User: A phenylalanine on a strand of hypoxanthine phosphoribosyltransferase stands out at this site, with other aromatic rings, a helix and charged loops nearby. What makes a minibinder suit that surface?

The target: MQNVHADIESVLFSEDVIRAGIARVGAAVTERFRGRDFTVVSILKGSCIFSADLIRQIPIPLELAFVSASSYGDRTTSGDLEINFFPTGEIEGRNILLVDDILDTGQTMSRLREEFLRRGASEIATCVFLDKPSRRSVELDADFRVLEVEDKFVVGYGLDFAGRYRNLPYVGVLKPEIYGARASVVGEG

The starting binder: MTDEELLDEFEDLINSKESPEEKVDKLVKLPDFFARHRSANADEDFTEAFFDLIDEFFDKLVEEEQ

A model of the two together, with the target as the first chain:
């Protein structure tokens, strides 16, 4: 009964564009890490689809790990951010590629990068599926990016709104009446 | 294999007695598991169930480390 495509105002990045971009970034990562061990650390949970597609475009040995922060939406300035790394183990001496689905403010990525450096990582590189630099609030630039996106409300390819639309094989702009209704319910914003 | 069978295998992995490291290694080697999300006609119900299991998988790993 529900058709998630009906809620999409426009297709911003097609499946073919995404696939080509991931192949391009995968090749670049391969050249960056060729001849060295490295660990891809996927930031949970939105980057799962991107990470899975990305690592299949990196034909050299790598380890895959996951990291989560303490809570969504609670972005205090505290240094007490609770970080869970899976599988558990030593970070010291590792070459790390941090992978996230979207880089907008950069606060989470910046904090994770600092934490892994504090734990003794030898190198930290950053890779994002979508870069939204207009929203940046910290001094951080991604080392690798598949696509740059303007300040639009995007869903698809793992990106969601209210738990929906992750299954879209493309990145689309969500119709304002869909997220505007949510903003109206919240009121003050 | 069917979507239901694949989700059942994922749930079995979540409840297995393997170490967290072994569980993560097996998760990333489920080739059909991640491939199904790229279909233009991907079932939204399957995708929702998949991400619910992802949440459960990592929530349980956090509990096991406590």
């Amino acid at each position: 009964m529900q058709n998630v495509h009906a809620d999409i105002e426009s297709v911003l990045f097609s499946e073919d564009v995404i696939r080509a971009g991931i192949a391009r970034v995968g090749a670049a990562v391969t050249e960056r890490f060729r001849g060295r061990d490295f660990t891809v650390v996927s930031i949970l949970k939105g980057s799962c689809i991107f990470s899975a597609d990305l690592i299949r475009q990196i034909p050299i040995p790598l380890e895959l790990a996951f990291v989560s922060a303490s809570s969504y939406g609670d972005r205090t300035t505290s240094g007490d951010l609770e970080i869970n790394f899976f599988p558990t183990g030593e970070i010291e001496g590792r070459n790390i590629l941090l992978v996230d689905d979207i880089l907008d403010t950069g606060q989470t990525m910046s904090r994770l990068r600092e934490e892994f450096l504090r734990r003794g990582a030898s190198e930290i590189a950053t890779c994002v599926f979508l870069d939204k630099p207009s929203r940046r609030s910290v001094e951080l630039d991604a080392d690798f990016r598949v696509l740059e996106v303007e300040d639009k409300f995007v869903v698809g390819y793992g990106l969601d709104f209210a738990g929906r639309y992750r299954n879209l094989p493309y990145v689309g702009v969500l119709k304002p009446e869909i997220y505007g209704a949510r903003a109206s319910v919240v009121g003050e914003g | 294999m069917t979507d239901e069978e694949l989700l059942d295998e994922f749930e079995d992995l979540i409840n297995s007695k393997e170490s967290p490291e072994e569980k993560v290694d097996k998760l990333v080697k489920l080739p059909d598991f991640f491939a199904r999300h790229r279909s233009a006609n991907a079932d939204e119900d399957f995708t929702e169930a998949f991400f619910d299991l992802i949440d459960e998988f990592f929530d349980k790993l956090v509990e096991e480390e406590q």

Model: We can compare each variant with the running best, beginning with the starting design, which has no reliable docked position. All structures and effects here come from computational predictions rather than measurements.

User: Is the variant with L27F and E65Q a poorer binder than the start?

Model: No, it is predicted to be better, and becomes the running best. The binder now docks, with Phe27 in its second helix against the target's Phe66, and Gln65 in its third against the target's Phe86 and Thr88. The edits arrive together, so neither can take the credit alone.

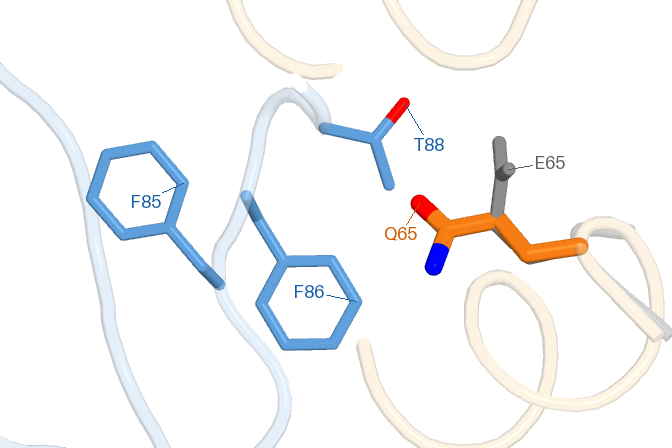
E65Q beside target Phe85, Phe86 and Thr88, with the old side chain gray, the new one orange and the target's residues blue. These views use one predicted model apiece and draw its polar contacts as dashes; the discussion ignores those that don't recur across predictions.

User: Would the binder bind better or worse after F27V?

Model: Worse, the prediction says. Phe27 rests on the target's Phe66, whereas with valine the binder has no dependable placement. A short, branched side chain probably cannot replace that contact between rings. Phe27 stays.

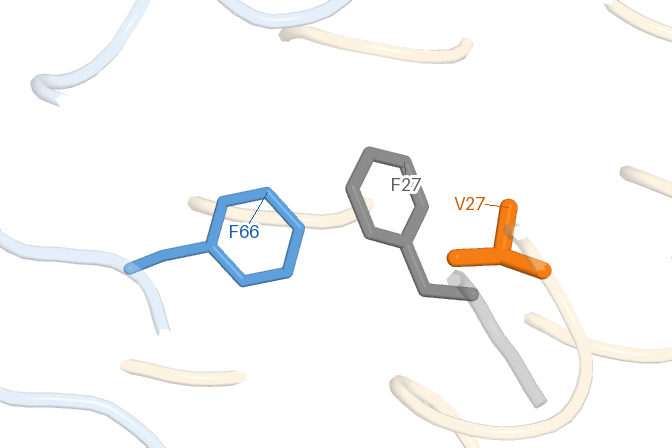
F27V beside target Phe66.

User: Is E44D, in the third helix, predicted to strengthen or weaken binding?

Model: Neither; predicted binding stays about the same. Aspartate keeps glutamate's salt bridge to target Arg164, its hydrogen bond to the Tyr165 backbone and its contact with Val4, but loses the packing against Arg164 and Asn167. The acidic group seems to matter more than its reach. Glu44 is retained.

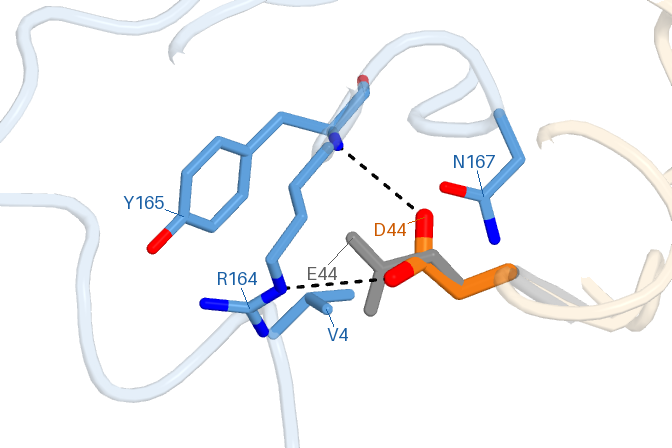
E44D with target Val4, Arg164, Tyr165 and Asn167.

User: Is binding lower or higher after F51L, in the same helix?

Model: Lower, as modelled. The binder's Phe51 lies against target Lys45, Ile49 and Arg166, and leucine misses Lys45. The broad ring probably covers the hydrocarbon parts of these side chains more fully, and it stays.

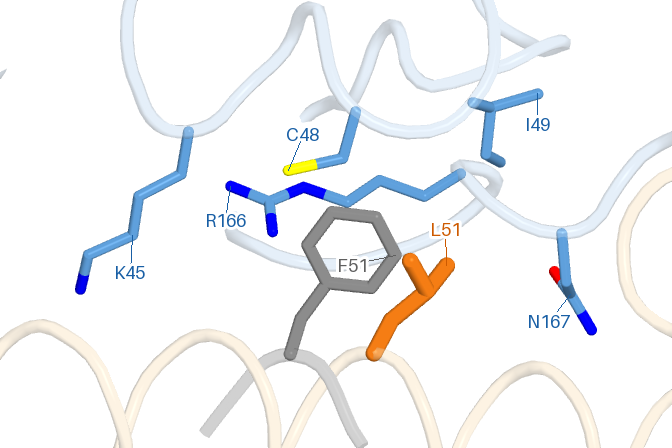
F51L among target Lys45, Cys48, Ile49, Arg166 and Asn167.

User: Is the Q65R variant a poorer binder than the running best?

Model: No, it is predicted to be equivalent. Glutamine lies against target Phe86 and Thr88. Arginine keeps the Phe86 contact and hydrogen-bonds to Thr88 and the Phe85 backbone. Such bonds near the binder's end may barely repay the loss of bonds to water. Gln65 remains.

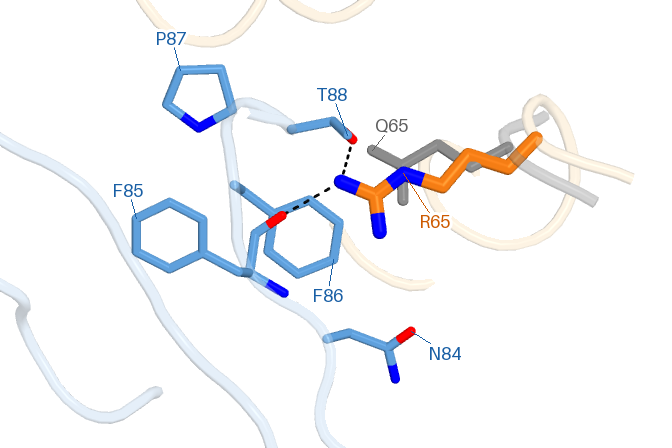
Q65R alongside target Asn84, Phe85, Phe86, Pro87 and Thr88.

User: Would it bind better or worse after F51H?

Model: Worse, apparently, in the model. Histidine still touches target Ile49 and Arg166 but loses Lys45. Elsewhere, binder Asp59 gains a salt bridge to Lys45, while Gln65 slips off Thr88. A smaller, more polar ring seems a poor substitute, so Phe51 is kept.

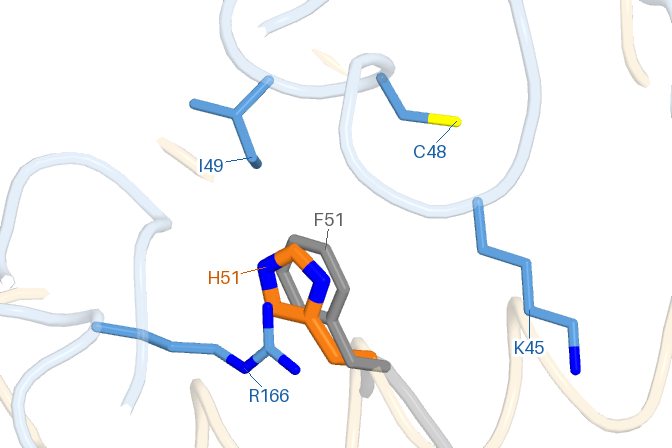
F51H with target Lys45, Cys48, Ile49 and Arg166.

User: Is L61V, late in the third helix, expected to strengthen or weaken binding?

Model: It is expected to weaken it. Both side chains touch the target's Phe86, so the contacts alone do not explain this. Valine's shorter reach or lower preference for helices may contribute. Leu61 stays.

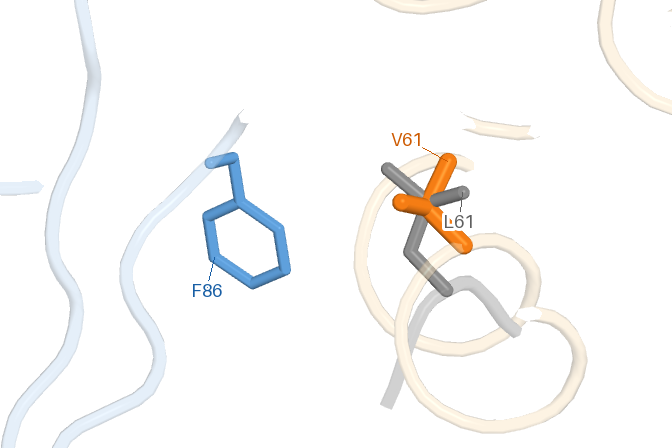
L61V next to target Phe86.

User: Is binding lower or higher after the neighbouring edit V62M?

Model: Neither; computed binding is essentially the same. Methionine meets target Asn84 and Phe86, as valine does. Binder His37 picks up a contact with target Ile49, while Gln65 loses Phe86. There seems to be room for a longer, flexible side chain but no reward, and Val62 remains.

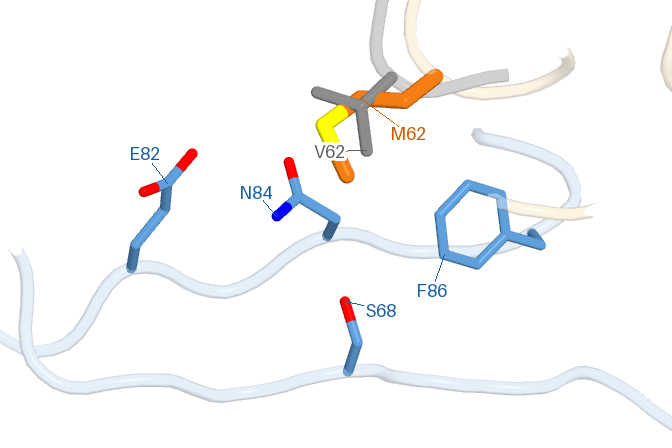
V62M near target Ser68, Glu82, Asn84 and Phe86.

User: Is the L61F variant a poorer binder than the running best?

Model: Yes, it is predicted to be far poorer. Leucine's contact with target Phe86 gives way to a complex with no trustworthy arrangement. Since valine also falls short, this position may need leucine's particular size and shape. The edit is dropped.

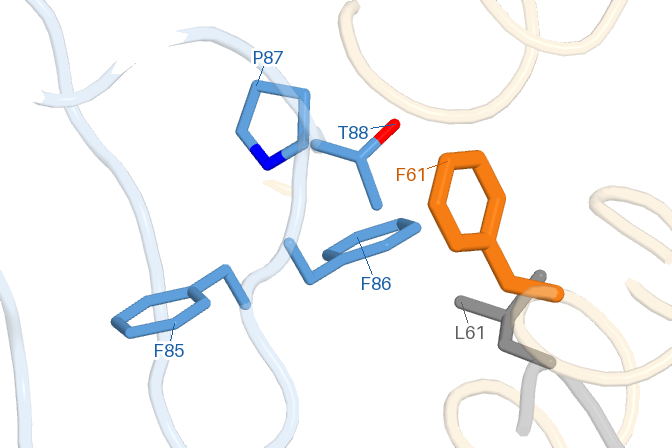
L61F beside target Phe85, Phe86, Pro87 and Thr88.

User: Would it bind better or worse after F51W?

Model: Worse, by prediction. Where phenylalanine fits against target Lys45, Ile49 and Arg166, tryptophan leaves the docking uncertain. Its double ring may be too bulky, which suggests that being aromatic is not enough. Phe51 stays.

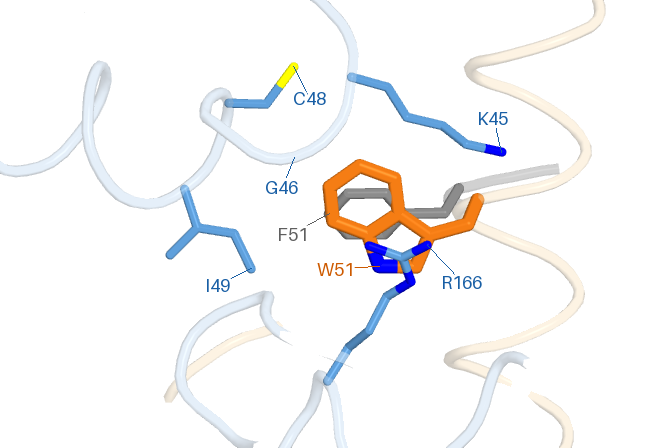
F51W among target Lys45, Gly46, Cys48, Ile49 and Arg166.

User: Is F51K predicted to strengthen or weaken binding?

Model: It is predicted to weaken it greatly, and no convincing docked structure emerges. Lysine removes the ring and would put a positive charge near the target's Lys45 and Arg166, so lost packing and repulsion are both plausible causes. The running best is unchanged.

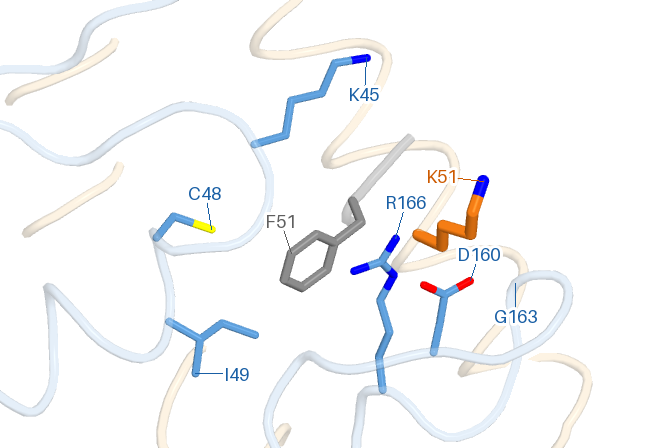
F51K with target Lys45, Cys48, Ile49, Asp160, Gly163 and Arg166.

User: Is binding lower or higher after P20E, at the start of the second helix?

Model: Higher, in the prediction. Proline makes no consistent contact with the target. Glutamate lies against target Pro87 and hydrogen-bonds to both the backbone and side chain of Thr88, while binder Gln65 trades its packing on Thr88 for a hydrogen bond. The longer, polar side chain probably helps secure this loop. This variant becomes the running best.

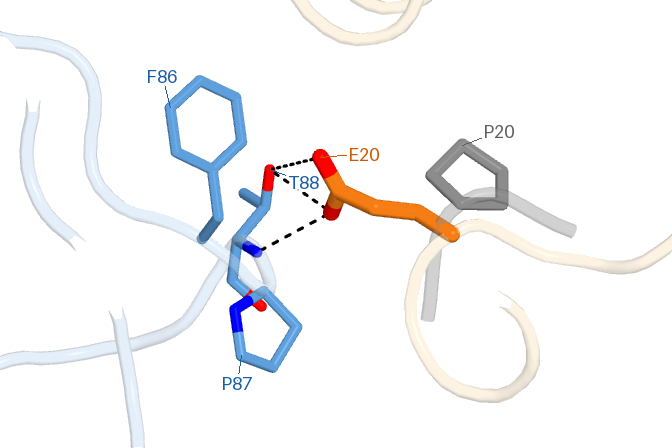
P20E beside target Phe86, Pro87 and Thr88.

User: Is the P31L variant, edited further along that helix, a poorer binder than the running best?

Model: No, it is predicted to be far better, and is carried forward. Proline has no lasting target contact, whereas leucine nestles against target Cys48, Ala52 and Phe66. Binder Glu48 also gains a salt bridge to target Arg166, though binder Val24 loses Phe86. Filling this nonpolar patch probably explains much of the gain, and removing a proline may also steady the helix.

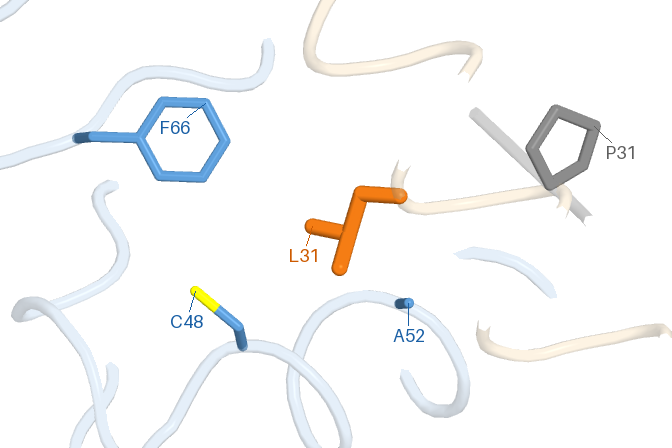
P31L with target Cys48, Ala52 and Phe66, the old binder laid onto the new pose.

User: Would it bind better or worse after E48Y, in the third helix?

Model: Neither, predicted binding should be similar. The binder's Glu48 touches target Gly163 and Arg166 and forms a salt bridge with the latter. Tyrosine keeps only Gly163, and binder Ile54 loses target Cys48. The salt bridge therefore appears dispensable. Glu48 is retained.

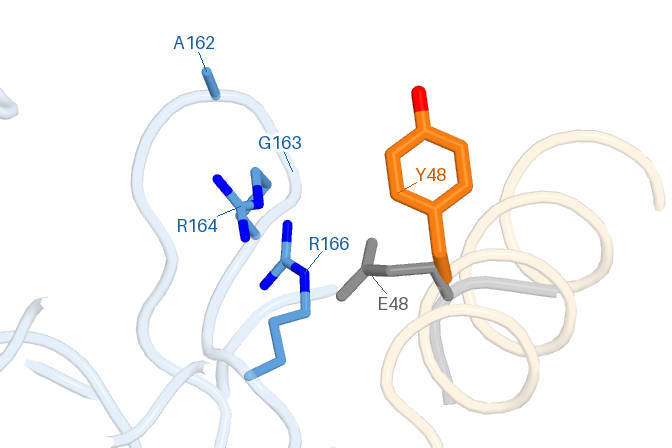
E48Y near target Ala162, Gly163, Arg164 and Arg166.

User: Is E48Q predicted to strengthen or weaken binding?

Model: Neither; predicted binding is about the same. Neutral glutamine gives up the salt bridge to target Arg166 and only grazes Gly163. Together with the tyrosine result, this suggests that the position contributes little, perhaps because water competes for the charges. Glu48 stays.

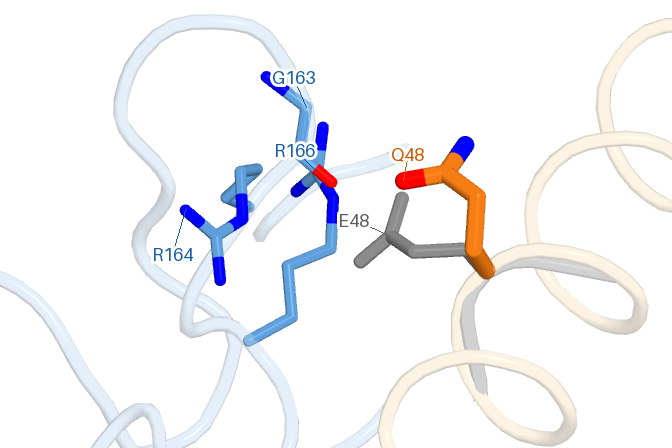
E48Q near target Gly163, Arg164 and Arg166.

User: Which design comes out best overall?

Model: The one carrying P20E, L27F, P31L and E65Q. It is predicted to bind far better than the start, with a confidently modelled interface.

Its sequence: MTDEELLDEFEDLINSKESEEEKVDKFVKLLDFFARHRSANADEDFTEAFFDLIDEFFDKLVEEQQ

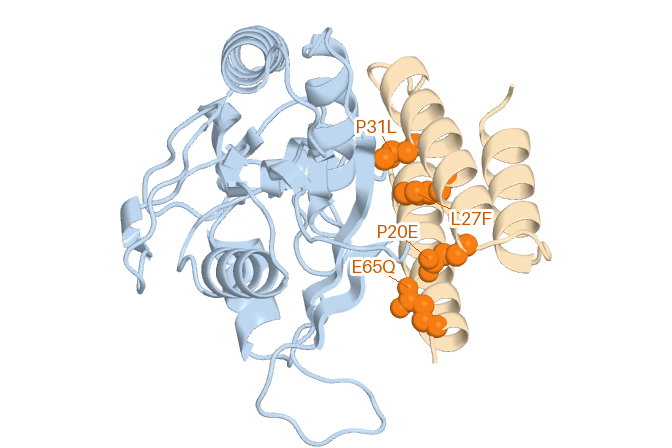
The whole final complex, with the target pale blue, the binder pale orange and side chains that differ from the start as orange spheres.

User: So what does this target want from a binder?

Model: The predictions favor well-fitted nonpolar side chains at the centre. On the binder, that means Phe27 against target Phe66, Leu31 against Cys48, Ala52 and Phe66, Phe51 across Lys45, Ile49 and Arg166, and Leu61 against Phe86. Binder Val24, Val28 and Phe58 add packing around target Phe66, though no variant tests them.

At the edges, the predictions favor binder Glu20 hydrogen-bonding to target Thr88. Binder position 44 accepts either acid opposite Arg164, and positions 48, 62 and 65 tolerate the replacements tried. The choices to avoid are proline at binder positions 20 and 31, valine at 27, valine or phenylalanine at 61, and smaller, bulkier or positively charged replacements for Phe51.